# Nanobody mutations against a Blastopirellula marina PDZ domain-containing protein

The target was a PDZ domain-containing protein from Blastopirellula marina.

Target sequence: MTSWDLSRQVFGGMRLKDLEPQQRKDLGLSDDQLGLAVRHVGKYGDHAVAQKAGVQVGDVITSIAGIEDNVNESNLLARLANETKRGQEVEVTLLRNGKTQRTNFRLQ

Starting nanobody (both chains numbered sequentially, with no antibody scheme): QVQLQESGGGLVQAGGSLRLSCAASGNIDNIAVMGWYRQAPGKEREFVAGINSGRTNYADSVKGRFTISRDNAKNTVYLQMNSLKPEDTAVYYCAALTRPDLEYYWGQGTQVTVSS

Computed backbone of the complex, before any changes:
């Protein structure tokens, strides 16, 4: 399974990246809090699920599927692949322009 | 591009106060966080204070003495510096963390010198 397929399966078509320690501090994230930046949001077919839920490039994911601890992008992918199922609705909390927003989407 | 202009630096005696201002212009809708950093001679630039949607954060060395605030109508942040010490002597830089790449933009800096 490619990282592209896994991103569709567990991230709703988002691609995420790690934040540097000072970026996390400036954004108000604690050392143990999840904080991954949205680098890309898919826009076609099954890869557009997060986009249709309103996720944008530059958002910072602070919770997804109940996961809130400070893990890097690769470990989050692995955890979601093991802990979620196709068709599961997941809640996402994100920071955008200093404000917390909540959305959900269904895993494909 | 975001442009940042600092003002308010100067020479002040220990125990005194100074207020820095930073006006933002350009693509200001892209600014996620604004803050202040400082750099003393021979040292690395260090975080001082930041403001994010009314939330403030401070370096331990300045807590209780410095206050950051924002005037949204003017796109300006302020750093009120009280109980200044000689070790606060530095060039103070305004910084903005911008979307979507979460990159930093920096002002030119303003000198603060605290004499005993």
């Amino acid at each position: 399974m490619t990282s592209w397929d896994l991103s569709r399966q567990v991230f709703g078509g988002m691609r995420l990246k790690d934040l540097e320690p000072q970026q996390r501090k400036d954004l108000g994230l604690s050392d143990d809090q999840l904080g991954l930046a949205v680098r890309h949001v898919g826009k076609y077919g099954d890869h557009a699920v997060a986009q249709k839920a309103g996720v944008q490039v530059g958002d910072v994911i602070t919770s997804i599927a109940g996961i809130e601890d400070n893990v890097n992008e690769s470990n989050l992918l692995a955890r979601l692949a093991n802990e979620t199922k196709r068709g599961q609705e997941v809640e996402v909390t994100l920071l955008r322009n200093g404000k917390t927003q909540r959305t959900n989407f269904r895993l494909q | 591009q975001v442009q940042l202009q600092e003002s308010g630096g100067g020479l002040v005696q220990a125990g005194g106060s100074l207020r820095l201002s930073c006006a933002a212009s350009g693509n200001i809708d892209n600014i996620a966080v604004m803050g202040w950093y400082r750099q003393a001679p021979g040292k690395e630039r260090e975080f001082v204070a930041g403001i994010n949607s009314g939330r403030t954060n401070y370096a331990d060395s300045v807590k209780g003495r410095f206050t950051i605030s924002r005037d949204n109508a003017k796109n300006t942040v302020y750093l009120q510096m009280n109980s200044l010490k000689p070790e606060d002597t530095a060039v103070y830089y305004c910084a903005a963390l911008t979307r979507p790449d979460l990159e930093y933009y920096w002002g030119q800096g303003t000198q603060v010198t605290v004499s005993s």

All structures and binding effects described here were predicted by computation, and none was measured.

## Trial 1: R99W and D101Y

Both mutations were in CDR3. R99 formed a salt bridge with target D59 and contacted target V57 and G58, but sat near the target's positively charged R96. D101 only grazed target K17.

Predicted affinity rose, and this design became the parent. W99 lay against target G58, R96 and N97, hydrogen bonding to N97, while Y101 rested on target V57 and made a backbone hydrogen bond to target R39. Added aromatic contact and relief of charge repulsion may both have helped, but neither mutation was tested alone.

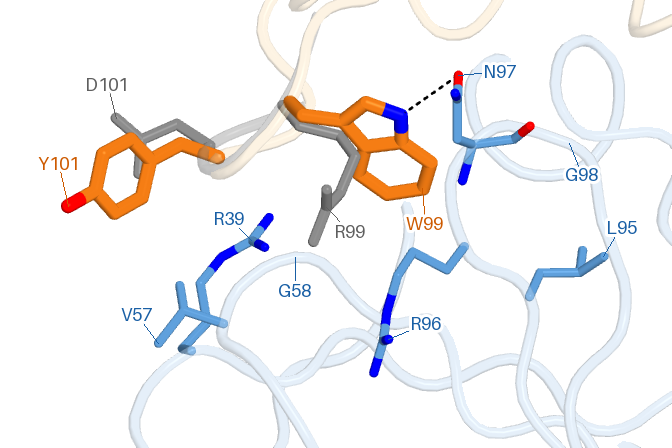
R99W and D101Y near target R39, V57, G58, R96 and N97, with old side chains in gray, new ones in orange and target residues in blue. Only one of the repeated predictions is pictured each time, with dashes for its possible hydrogen bonds; the discussion ignores those that don't recur across predictions.

## Trial 2: N52L and N57R

In the parent, these CDR2 asparagines made only faint contact: N52 with target D26, L27, G28 and G98, and N57 with target K25.

The pair ranked better and was carried forward. L52 settled against target L27 and G98. R57 lay along target K25, hydrogen bonded to its backbone and formed a salt bridge with target D26. Matching leucine to a nonpolar patch and arginine to an acid plausibly outweighed the loss of W99's hydrogen bond to target N97.

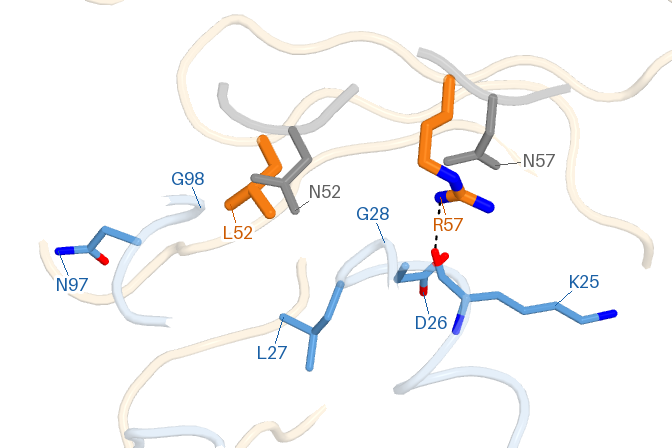
N52L and N57R beside target K25, D26, L27 and G98.

## Trial 3: R57M and P100V

R57 held target K25 and D26, and P100 in CDR3 leaned on target V57.

This variant ranked far worse, and no reliable binding arrangement emerged. Methionine cannot form a salt bridge, and replacing proline may have loosened CDR3, so either could have been responsible.

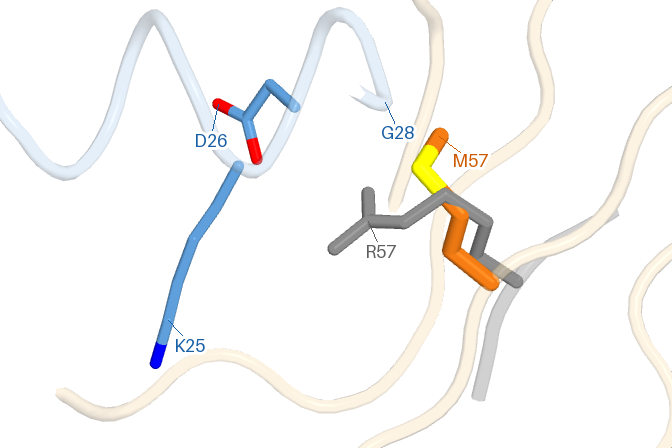
R57M with target K25, D26 and G28.

## Trial 4: Y104L

Y104 in CDR3 covered Q23 and D26 on the target helix, with hydrogen bonds to D26 and the backbone of Q22.

Predicted affinity fell sharply, and the nanobody could not be placed with confidence. Leucine lacks both the flat ring and the hydroxyl, which suggests that hydrophobic bulk was not enough against this polar helix face.

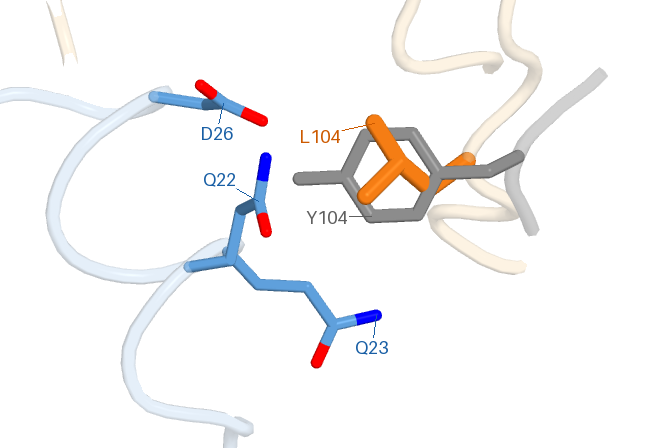
Y104L beside target Q22, Q23 and D26.

## Trial 5: S53Q

S53 in CDR2 hydrogen bonded to the backbone of N97, in a target loop.

The ranking hardly moved, so the parent stayed. Q53 rested against target N97 without that bond, apparently trading one modest contact for another.

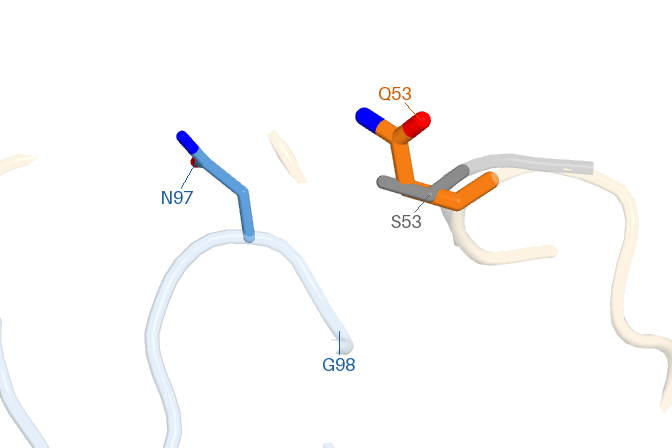
S53Q near target N97 and G98.

## Trial 6: R57Y

This time R57, with its salt bridge to target D26 and backbone bond to target K25, was replaced on its own.

The result ranked far worse. Y57 still touched target K25, D26 and G28 and hydrogen bonded to the D26 backbone, and nanobody F47 gained contact with target Q22. These contacts evidently could not replace arginine's, which points to the salt bridge as important.

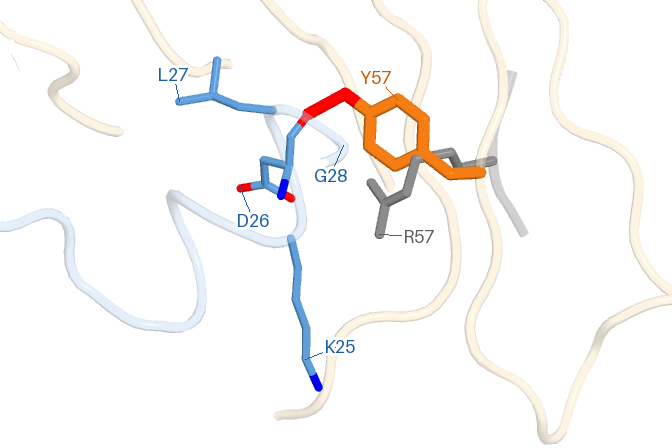
R57Y among target K25, D26, L27 and G28.

## Trial 7: W99R and Y101K

By now W99 lay only against target G58, and Y101 just brushed target R39 and V57.

Predicted affinity was essentially unchanged, and the parent was kept. R99 regained its salt bridge with target D59 along with its proximity to target R96, and K101 made a backbone hydrogen bond to target K17. Y104 lost some contact with the target helix. Gains and losses may have cancelled, and the two aromatics did not appear essential.

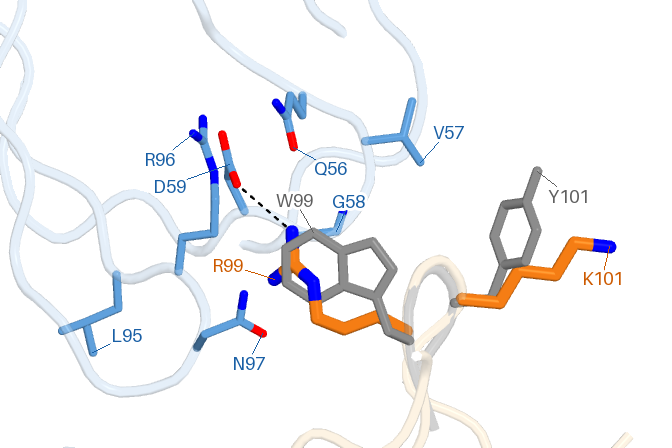
W99R and Y101K near target V57, G58, D59 and R96.

## Trial 8: Y104R

Arginine replaced the tyrosine that spanned target Q22, Q23 and D26.

Predicted affinity dropped steeply. R104 formed a salt bridge with target D26 and touched Q22, but lost the contact with Q23. Opposite charge alone seemed a poor substitute for the tyrosine's fit along the helix.

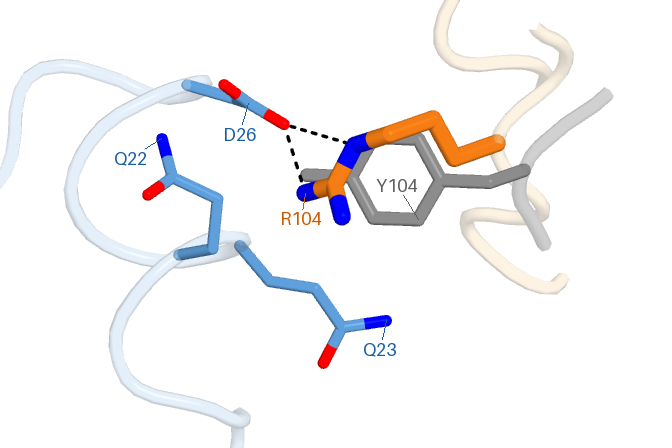
Y104R with target Q22, Q23 and D26.

## Trial 9: V33R and R57H

V33 in CDR1 sat against target D26, the same residue that R57 paired with.

The double mutant ranked far worse and gave no dependable model of the complex. Histidine is shorter than arginine and mostly uncharged, and R33 may have crowded the site, though their effects could not be separated.

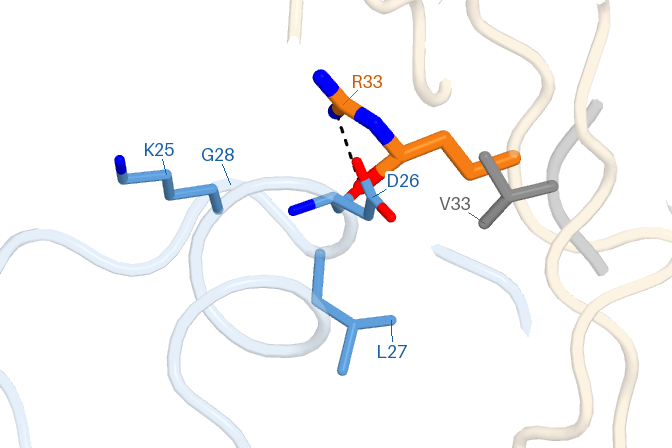
V33R near target K25, D26, L27 and G28.

## Trial 10: S53E and R57Y

Both positions supplied CDR2 hydrogen bonds to the target backbone, S53 at N97 and R57 at K25, and R57 also bridged to target D26.

Predicted affinity fell. E53 scarcely reached target N97 and G98, and Y57 contacted only target G28. Losing the salt bridge again was a likely cause, but the contacts did not explain why the fall was milder than with R57Y alone.

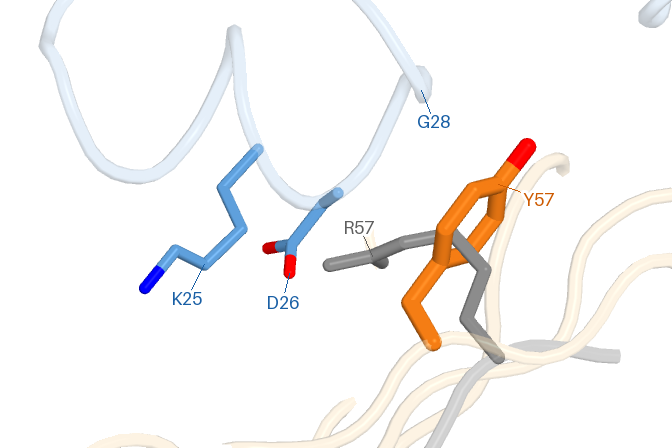
R57Y near target K25, D26 and G28.

## Trial 11: Y101F and Y104T

Y101 lightly touched target R39 and V57, whereas Y104 lay across target Q23 and D26 and bonded to D26 and Q22.

This combination ranked far worse. F101 made a backbone hydrogen bond to target R39, and T104 touched and bonded to target Q22 but reached neither Q23 nor D26. Given the earlier single mutants, position 104 was the likelier cause.

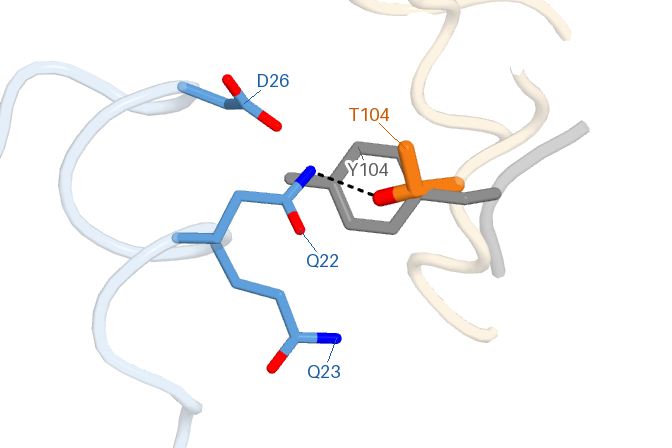
Y104T beside target Q22, Q23 and D26.

## Trial 12: R57G and L97F

R57 engaged target K25 and D26, while nanobody L97 in CDR3 nestled against target L27.

Predicted affinity fell a long way, leaving the binding geometry uncertain. Glycine removed every side-chain contact at position 57, which could account for the result. Whether phenylalanine fitted at nanobody position 97 remained unknown.

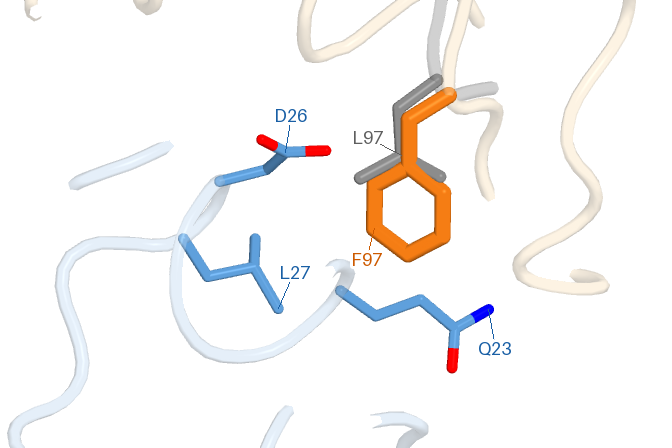
L97F near target Q23, D26 and L27.

## Trial 13: L102Y

L102 in CDR3 contributed only a hydrogen bond from its backbone to target Q23.

Predicted affinity rose, making this the new parent. Y102 kept that bond, fitted among target L19, L27, A37, G58 and V60, and added a hydrogen bond to the G58 backbone. The ring probably filled a largely nonpolar pocket between helix and strands while the hydroxyl found a partner. Nearby, nanobody L97 gained contact with target Q23 and Y101 with target V57, although Y104 no longer lay against target D26.

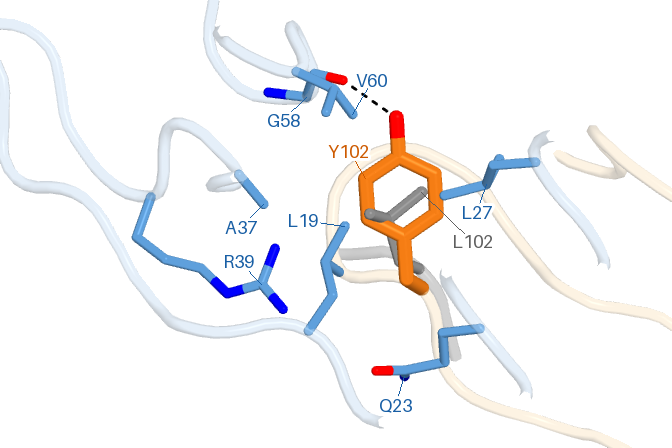
L102Y among target L19, Q23, L27, A37, G58 and V60.

## Trial 14: E103P

E103 sat between Y102 and Y104 in CDR3 and had no consistent contact with the target.

The mutant ranked worse. P103 made no steady contact either, so contacts did not explain the loss. Proline restricts the backbone and may have disturbed the placement of the flanking tyrosines.

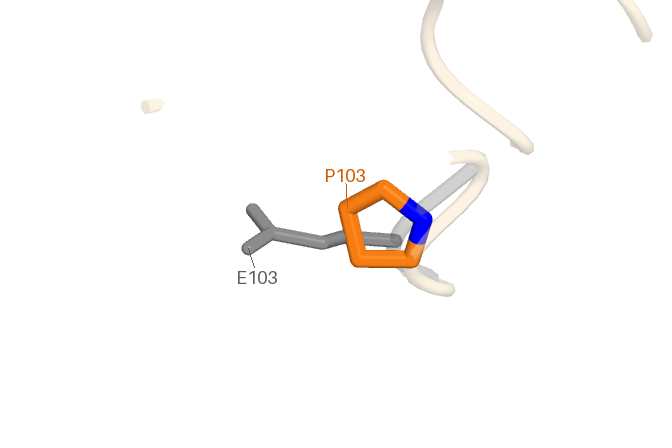
E103P, with no target residue close enough to be drawn.

## Trial 15: S53Q

S53Q was tried again in the Y102 parent, where serine still bonded to the backbone of target N97.

Predicted affinity held steady and the mutation was not adopted. Q53 only skimmed target N97, suggesting that the serine's bond contributed little.

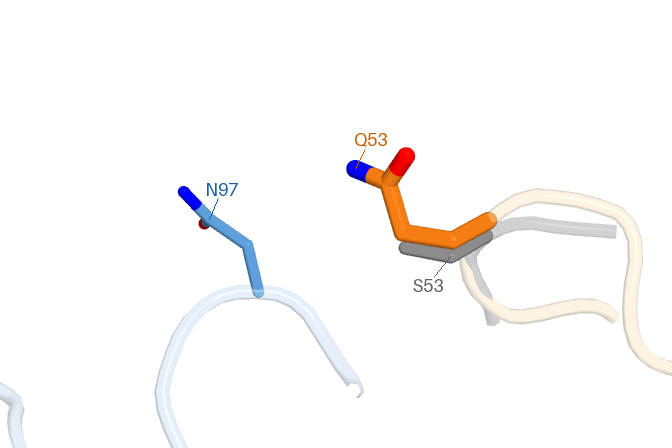
S53Q beside target N97.

## Trial 16: A32V

A32 in CDR1 had no regular contact with the target.

The variant ranked level with the parent and was set aside. V32 just reached target L27, while nanobody L97 lost contact with target Q23 and Y101 with target V57. These small shifts apparently had little net effect.

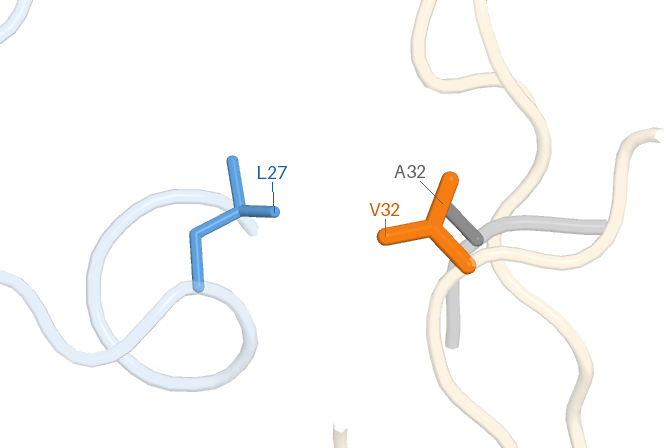
A32V near target L27.

## Trial 17: W99N and Y104S

W99 lay against target G58 and bonded to its backbone. Y104 covered target Q23 and bonded to target D26.

Predicted affinity declined. N99 made only glancing contact with target N97, and S104 hydrogen bonded to target Q23 but not D26. CDR2 contacts also rearranged, with L52 leaving target L27. Removing two large rings probably cost contact area, though neither mutation was isolated.

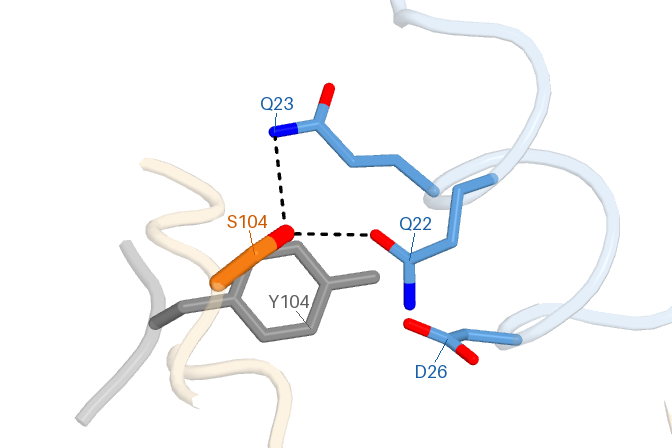
Y104S with target Q22, Q23 and D26.

## Trial 18: A32V and V33A

Of these CDR1 neighbors, A32 made no lasting target contact and V33 rested on target D26.

The ranking stayed about the same, as did the parent. V32 grazed target L27, A33 kept only a faint touch on target D26, and nanobody L97 lost contact with target Q23. The valine contact at position 33 therefore seemed dispensable in this pairing.

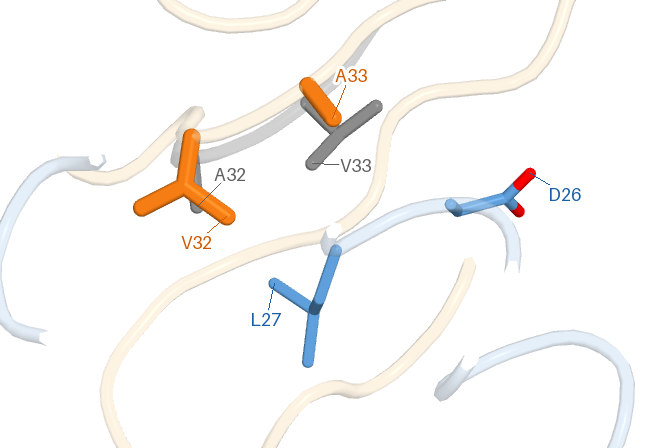
V33A and A32V near target D26 and L27.

## Trial 19: S53Q and G54E

In CDR2, S53 bonded to the backbone of target N97, and G54 had no stable target contact.

There was no appreciable change in predicted affinity, and neither mutation was kept. Q53 touched and hydrogen bonded to target N97, while E54 found no steady partner. This stretch appeared tolerant of larger polar residues.

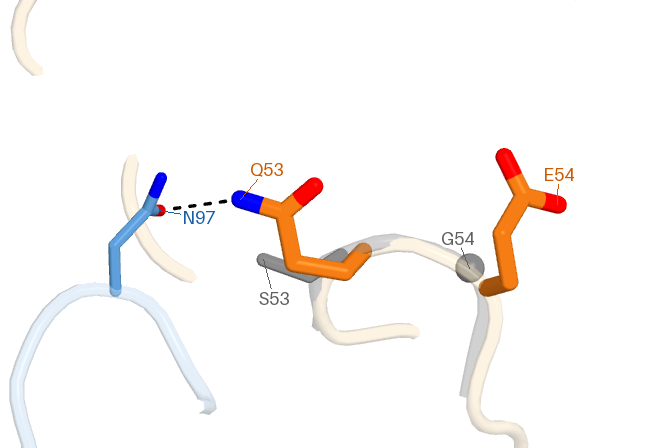
S53Q and G54E near target N97.

## The resulting design

The best design came from trial 13 and carried N52L, N57R, R99W, D101Y and L102Y. It ranked far better than the start, and its interface was predicted with confidence.

Final nanobody sequence: QVQLQESGGGLVQAGGSLRLSCAASGNIDNIAVMGWYRQAPGKEREFVAGILSGRTRYADSVKGRFTISRDNAKNTVYLQMNSLKPEDTAVYYCAALTWPYYEYYWGQGTQVTVSS

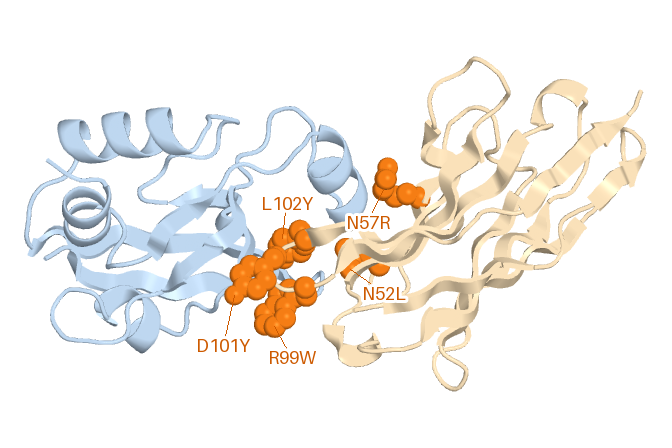
The whole final complex, with the target in pale blue, the nanobody in pale orange and side chains that differ from the start as orange spheres.

## What the predictions favored for this target

The predictions favored a binder that gripped the target helix from Q22 to L27 and filled the pocket beside it. Target D26 was central, accepting a salt bridge from nanobody R57 and hydrogen bonds from Y104 and framework Y37, the last of which was never varied. Position 57 favored a long, positively charged side chain and position 104 a tyrosine. Every variant that replaced R57 or Y104 ranked worse or far worse.

Tyrosine at nanobody position 102 gave the only gain traced to a single mutation, apparently by pairing a ring for the target's L19, L27, A37 and V60 pocket with a hydroxyl for its G58 backbone. Nanobody L52 and L97 supplied nonpolar contact with target L27. W99 and Y101 helped as a pair, although arginine and lysine later ranked similarly there. Nanobody positions 32, 33, 53 and 54 accepted some substitutions without benefit.

The predictions argued against removing the charge at 57, exchanging Y104 for an aliphatic, small or charged residue, and placing proline at 103.